# A nanobody against an Actinoplanes von Hippel-Lindau protein

Target sequence: MVTVLSAQREKDLRSIETDKRTEIDFVNHRDESVVIYWLDYQGARERYLVLDSGDARQQPTFVGHPWVITTMGGHSLAVVLPADRPAQATIT

Starting nanobody: QVQLVESGGGLVQPGRSLRLSCAASGYTHRILYAAWYRQAPGKQRELVASILYSGSAKYADSVKGRFTISRDNGKNTVYLQMNSLKPEDTAVYYCNVYIDDYWGQGTQVTVSS

Predicted complex (target, then binder):
């Protein structure tokens, strides 16, 4: 099960380099598109995709790599931490 | 569209060296993990070496001290320097890039007298 954190946690998080592979299945249950960012090794956002309402994307990643979800207007919704095995993250 | 192109394979005598290259074109993100795998006829594909974005590398026991994986992040290119080649190194060598799990078509390395 992925860990979902408050968007305010973004400022204290960054990816930790590892070779431990995992996956997040992002599922957008909002009635609007969202933007999904990877937080790099310095805590800076790197944009990976826009996920339209009702869509899903299986995203390969690594354990210890935080992801940030925003609205199209830039409002931060959440930080998602991968599980140690592939798991779903439902965006509500 | 992402393409991984391996090059540098060939036929060499035992004890010689080859340098393999894997160029990633069309990939717009940083390569966080890259690896070389090899597959000899009748064998399962095996991990030879892997490298992280920082340059931190791991090797299969069978190639430690002889092979070196490296990367040039400015060129989105990963290398495998293969020294002191042995007949048992004969295989098709594949480059793999993660995230998105892209693979190249492979390059043949044959070590034979």
């Amino acid at each position: 099960m992925v860990t979902v954190l408050s968007a305010q946690r973004e400022k204290d998080l960054r990816s930790i380099e590892t070779d431990k592979r995992t996956e997040i299945d992002f599922v957008n249950h909002r009635d609007e598109s969202v933007v999904i960012y990877w937080l790099d090794y310095q805590g800076a956002r790197e944009r990976y995709l826009v996920l339209d309402s009702g869509d899903a994307r299986q995203q390969p990643t690594f354990v210890g790599h935080p992801w940030v979800i925003t609205t199209m207007g830039g409002h931060s919704l959440a930080v998602v931490l991968p599980a140690d095995r592939p798991a779903q993250a439902t965006i509500t | 569209q992402v393409q991984l192109v391996e090059s540098g394979g060939g036929l060499v005598q035992p004890g010689r060296s080859l340098r393999l290259s894997c160029a990633a074109s069309g990939y717009t993100h940083r390569i966080l993990y890259a690896a070389w795998y090899r597959q000899a006829p009748g064998k399962q594909r095996e991990l030879v070496a892997s490298i992280l974005y920082s340059g931190s590398a791991k090797y299969a026991d069978s190639v430690k001290g002889r092979f070196t994986i490296s990367r040039d992040n400015g060129k989105n290119t990963v290398y495998l320097q293969m020294n002191s080649l042995k007949p048992e190194d004969t295989a098709v060598y594949y480059c793999n890039v993660y995230i998105d799990d892209y693979w190249g078509q492979g390059t043949q390395v044959t070590v034979s007298s």

The target is the von Hippel-Lindau disease tumor suppressor protein from Actinoplanes xinjiangensis, or possibly one domain of it. The site combines acidic patches at E17/D19 and D40/E46 with an aromatic surface formed by W38, Y41 and F62, and extends to R21 and P60. The nanobody's CDR1 covers the aromatics and D40/E46, CDR2 follows the E17–D19 loop, and CDR3 reaches R21 and P60.

Every structure and outcome here comes from a computed assessment of the interface, with nothing measured. Numbering is sequential along each chain.

## 1. L32P/L52I/I99M

L32P/L52I/I99M is predicted to be very harmful, so the starting nanobody remains the working design. Before mutation, binder L32 sits against target W38, Y41 and F62, binder L52 lies along target E17–D19, and binder I99 is peripheral. The mutant has no reliable pose. Proline may cost CDR1 both hydrophobic packing and its backbone shape, though the other mutations could contribute.

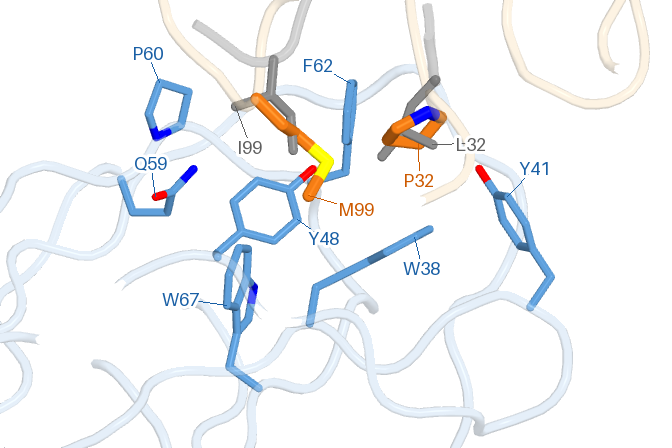
I99M and L32P near target W38, Y41, P60 and F62, with old side chains in gray, new ones in orange and target residues in blue. These views use one predicted model apiece and draw its polar contacts as dashes; the discussion ignores those that don't recur across predictions.

## 2. R30S/Y98F

R30S/Y98F gives a predicted loss and is set aside. R30 in CDR1 forms salt bridges with target D40 and E46, while Y98 in CDR3 hydrogen-bonds to the backbone of target T22. The new contacts are uncertain, but serine lacks the charge and phenylalanine the hydroxyl, and either could matter.

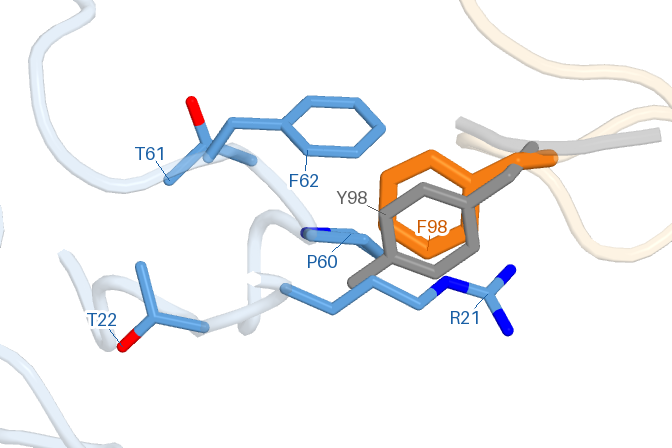
Y98F beside target R21, T22, P60, T61 and F62.

## 3. Y98W/I99Y

Y98W/I99Y is predicted to be helpful and becomes the working design. Binder W98 keeps the packing against target R21, P60 and F62, and its hydrogen bond goes to the backbone of target T61 instead of T22. Binder Y99 only grazes target R57. Position 98 apparently has room for a larger ring, although the gain cannot be assigned to either mutation.

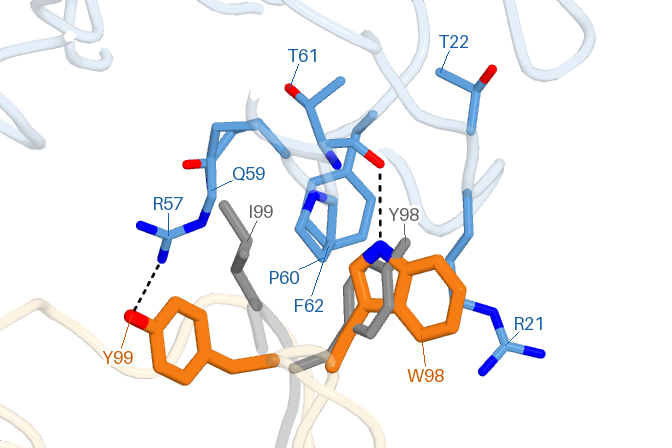
Y98W and I99Y with target R21, R57, P60, T61 and F62.

## 4. H29R/W98Y/Y99S

H29R/W98Y/Y99S brings a predicted gain, and all three mutations carry forward. In CDR1, the histidine's hydrogen bond to target E46 becomes an arginine salt bridge. Binder R29 still rests against target Y48 and adds hydrogen bonds to the backbone of target R47 and Y48. In CDR3, Y98 recovers its bond to target T22, and S99 makes little contact. A longer, positive side chain beside an acidic patch is a plausible source of the gain, but it is not tested alone.

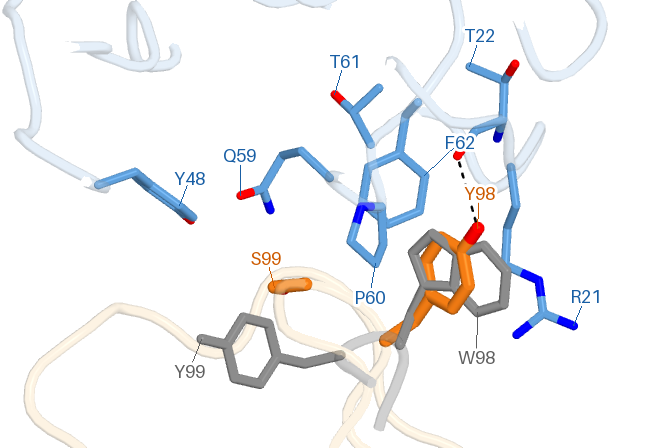
W98Y and Y99S with target R21, T22, Q59, P60 and F62.

## 5. R29L/Y53F/K58N

A large predicted loss follows R29L/Y53F/K58N, and the mutant is dropped. It cannot be placed with confidence, so the reasoning rests on the old contacts: binder R29 pairs with target E46, and binder K58 with target D19. Neutralizing both probably weakens the fit to both acidic patches. Y53F looks milder, since it keeps a ring to offer target Y41.

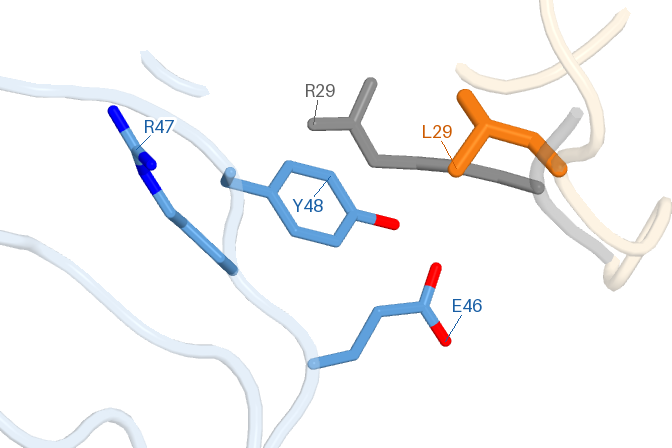
R29L laid onto the earlier design's pose, beside target E46, R47 and Y48.

## 6. L32S/Y33P/L52I

L32S/Y33P/L52I is predicted to be very harmful and is not kept. Binder L32 covers the target's aromatic surface, and its neighbor Y33 lies against target D19, R21 and F62. No dependable pose emerges. Serine and proline would remove much of that packing, and proline might also distort CDR1.

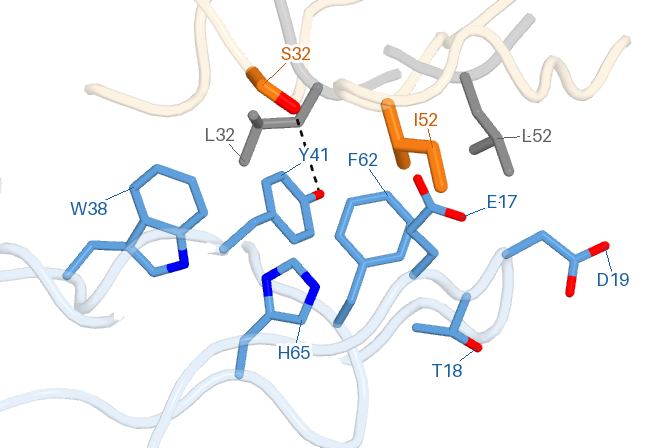
L32S and L52I with target E17–D19, W38, Y41 and F62.

## 7. Y98D/S99N

Y98D/S99N produces a large predicted loss, leaving the working design unchanged. Where binder Y98 rests on target R21, P60 and F62, the aspartate merely brushes R21. Binder N99 takes over the hydrogen bond to the target T22 backbone and contacts target R21 and P60. Since that does not rescue the mutant, the ring's packing probably matters more than this bond.

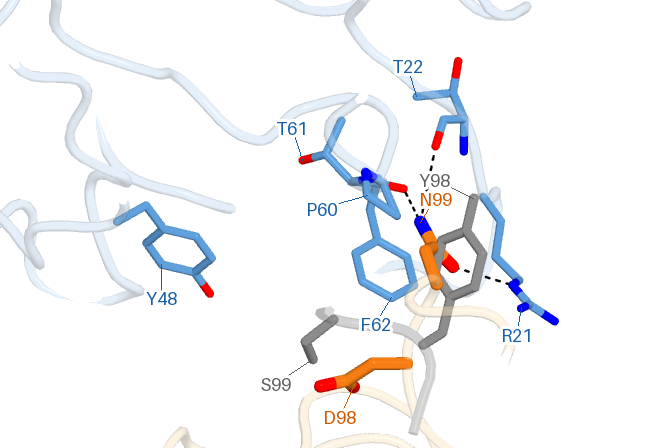
Y98D and S99N with target R21, T22, P60 and F62.

## 8. L52F/Y98T

L52F/Y98T is discarded after a large predicted loss. Its placement on the target is unresolved. Threonine is probably too small to span target R21, P60 and F62 as tyrosine does, and a rigid phenylalanine in CDR2 may crowd the target's E17–D19 loop.

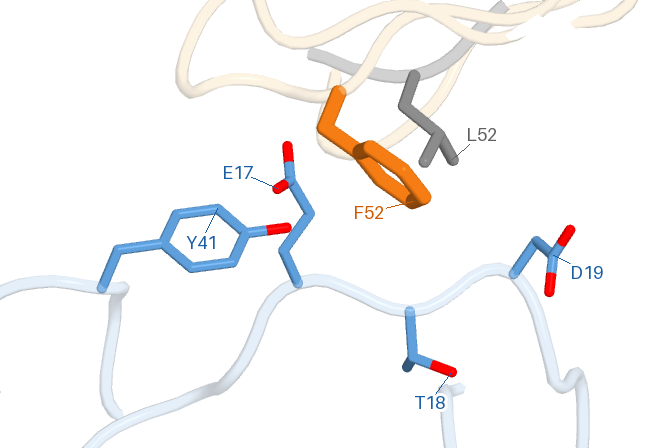
L52F beside target E17, T18, D19 and Y41.

## 9. R29K/L52K

R29K/L52K is predicted to do considerable harm and goes no further. There is no trustworthy pose to inspect. Lysine keeps the charge at binder position 29 but lacks the broad guanidinium group that may let arginine engage target E46 and the nearby backbone together. At binder position 52, any attraction to target E17 and D19 may not repay the loss of leucine's packing.

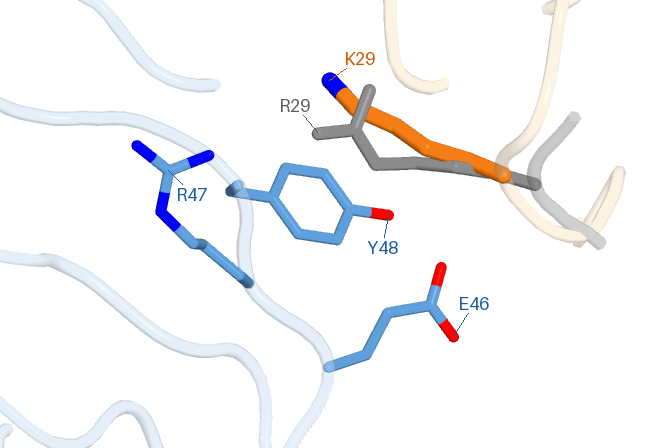
R29K with target E46, R47 and Y48.

## 10. L32Y/D100S

For L32Y/D100S the prediction is a large loss, so the working design stands. Binder D100 only skims target Y48, Q59 and P60, which makes the well-packed binder L32 the likelier cause. Tyrosine may be too bulky to fit among target W38, Y41 and F62, though the mutant's pose is too uncertain to confirm it.

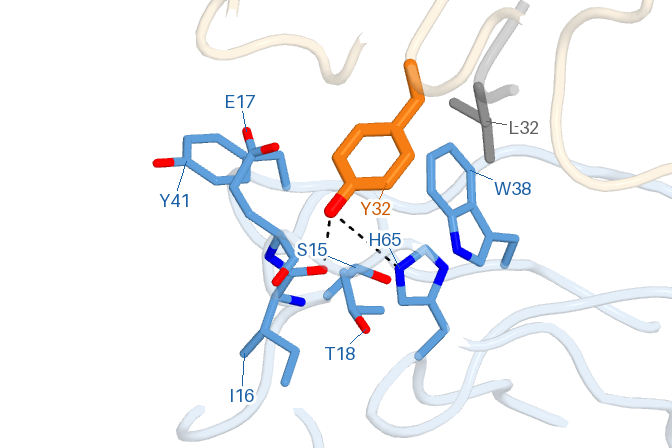
L32Y near target S15–T18, W38, Y41 and H65.

## 11. R30P/Y33P/L52S

R30P/Y33P/L52S is predicted to be very harmful and is rejected. It removes the arginine that pairs with target D40 and E46, the ring against target F62, and the leucine along target E17–D19. No convincing pose remains, and two prolines could also reshape CDR1.

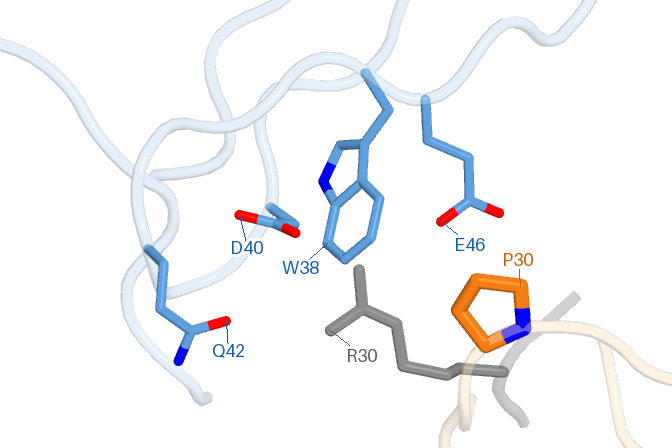
R30P laid onto the earlier design's pose, with target W38, D40, Q42 and E46.

## 12. Y53G/Y98Q

Y53G/Y98Q comes out as a large predicted loss and is left behind. Binder Y53 leans on target Y41, and binder Y98 on target P60 and F62. Without a settled pose, the likely explanation is the loss of these rings. Glycine may also loosen the CDR2 backbone that hydrogen-bonds to target E17.

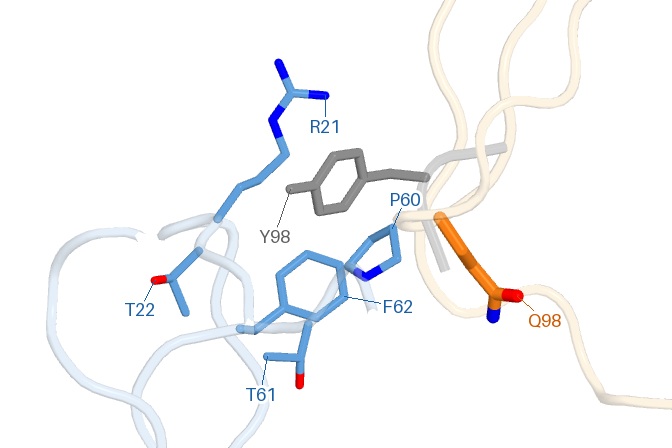
Y98Q laid onto the earlier design's pose, with target R21, T22, P60 and F62.

## 13. D100E/D101N

D100E/D101N gives a predicted gain and becomes the working design. The longer E100 in CDR3 reaches target R21 and packs against it, while binder N101 stays marginal, near target E23.

Their neighbors rearrange. Binder Y98 trades its packing on target R21 and its bond to target T22 for hydrogen bonds from its own backbone to R21 and to the backbone of target P60. Binder S99 settles against P60, and binder Y37 loses a hydrogen bond to R21. The benefit may come from this reseating of CDR3 as much as from either new side chain.

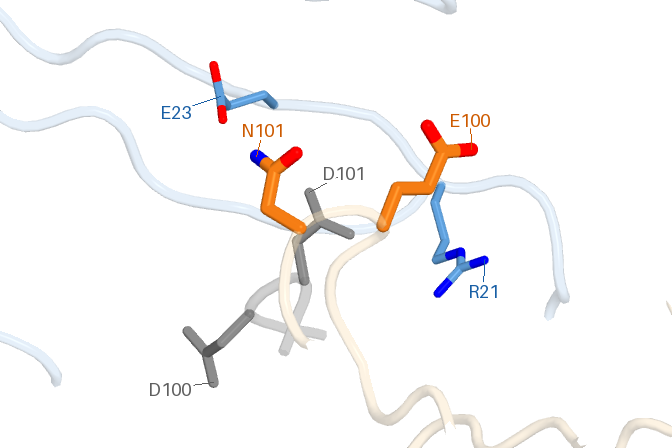
D100E and D101N with target R21 and E23, the old binder laid onto the new pose.

## 14. R29K/Y53D

R29K/Y53D is predicted to be strongly harmful and is not adopted. The mutant's contacts cannot be read reliably. Aspartate removes the ring against target Y41 and would put negative charge near target E17. Lysine may again fall short of arginine at target E46 and R47, but both R29K mutants carry another suspect mutation.

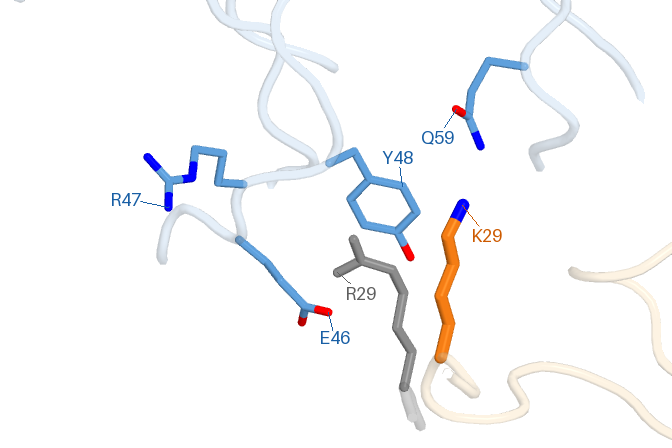
R29K laid onto the earlier design's pose, near target E46, R47, Y48 and Q59.

## 15. S54Y/Y102V

S54Y/Y102V leads to a predicted loss and is set aside. Binder Y54 keeps the backbone hydrogen bond to target E17 but loses serine's side-chain bond, instead packing against target E17 and Y41 and bonding to target Q42. Binder position 102 has no lasting contact in either form. Elsewhere, binder N96 loses its bond to target R21, and binder Y98 returns to its earlier arrangement. These losses may outweigh the new CDR2 contacts.

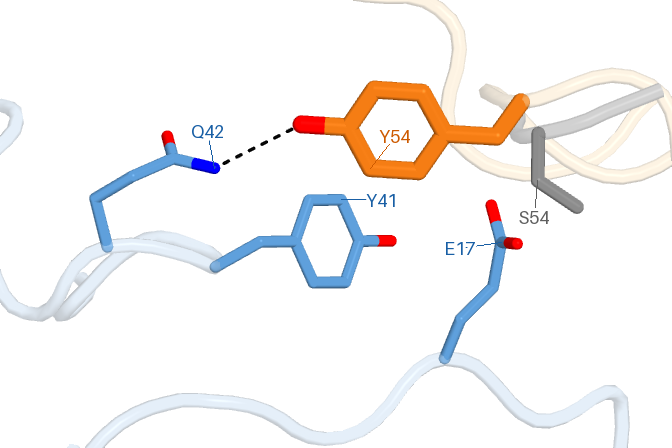
S54Y with target E17, Y41 and Q42.

## 16. R29E/Y53K

With R29E/Y53K the predicted loss is large, and the working design is retained. No credible pose is found. Glutamate would be expected to repel target E46, while lysine gives up the aromatic contact with target Y41.

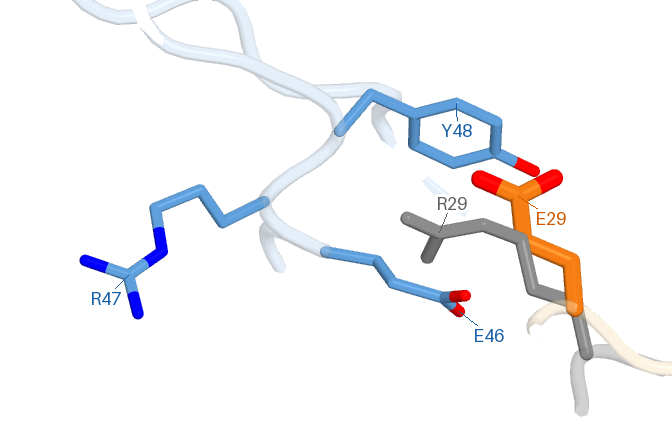
R29E laid onto the earlier design's pose, beside target E46, R47 and Y48.

## The resulting design and what the target wants

The best design is mutant 13, which carries H29R/I99S/D100E/D101N relative to the start. It is a large predicted gain overall, with a confidently modelled interface.

Final sequence: QVQLVESGGGLVQPGRSLRLSCAASGYTRRILYAAWYRQAPGKQRELVASILYSGSAKYADSVKGRFTISRDNGKNTVYLQMNSLKPEDTAVYYCNVYSENYWGQGTQVTVSS

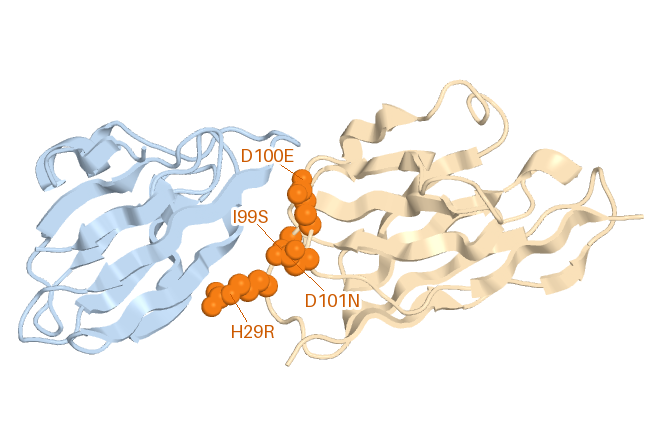
The whole final complex, with the target in pale blue, the binder in pale orange and side chains that differ from the start as orange spheres.

Because every mutant combines mutations, preferences at single positions are inferences. In CDR1, the predictions favor arginines at 29 and 30 facing the target's D40/E46 patch, leucine at 32 on the aromatic surface, and tyrosine at 33. In CDR2, they favor keeping L52, Y53, S54 and K58, which supply packing, hydrogen bonds and complementary charge around target E17–D19 and Y41.

In CDR3, they favor tyrosine or tryptophan at 98 against target P60 and F62, with binder N96 and E100 engaging target R21. Binder positions 99–101, initially at the rim, offer room for adjustment. The predictions disfavor prolines in CDR1, removing or reversing positive charge opposite the acidic patches, and replacing the interface leucines and rings with small or polar residues. Extra bulk at binder positions 32, 52 and 54 also appears only in mutants with predicted losses.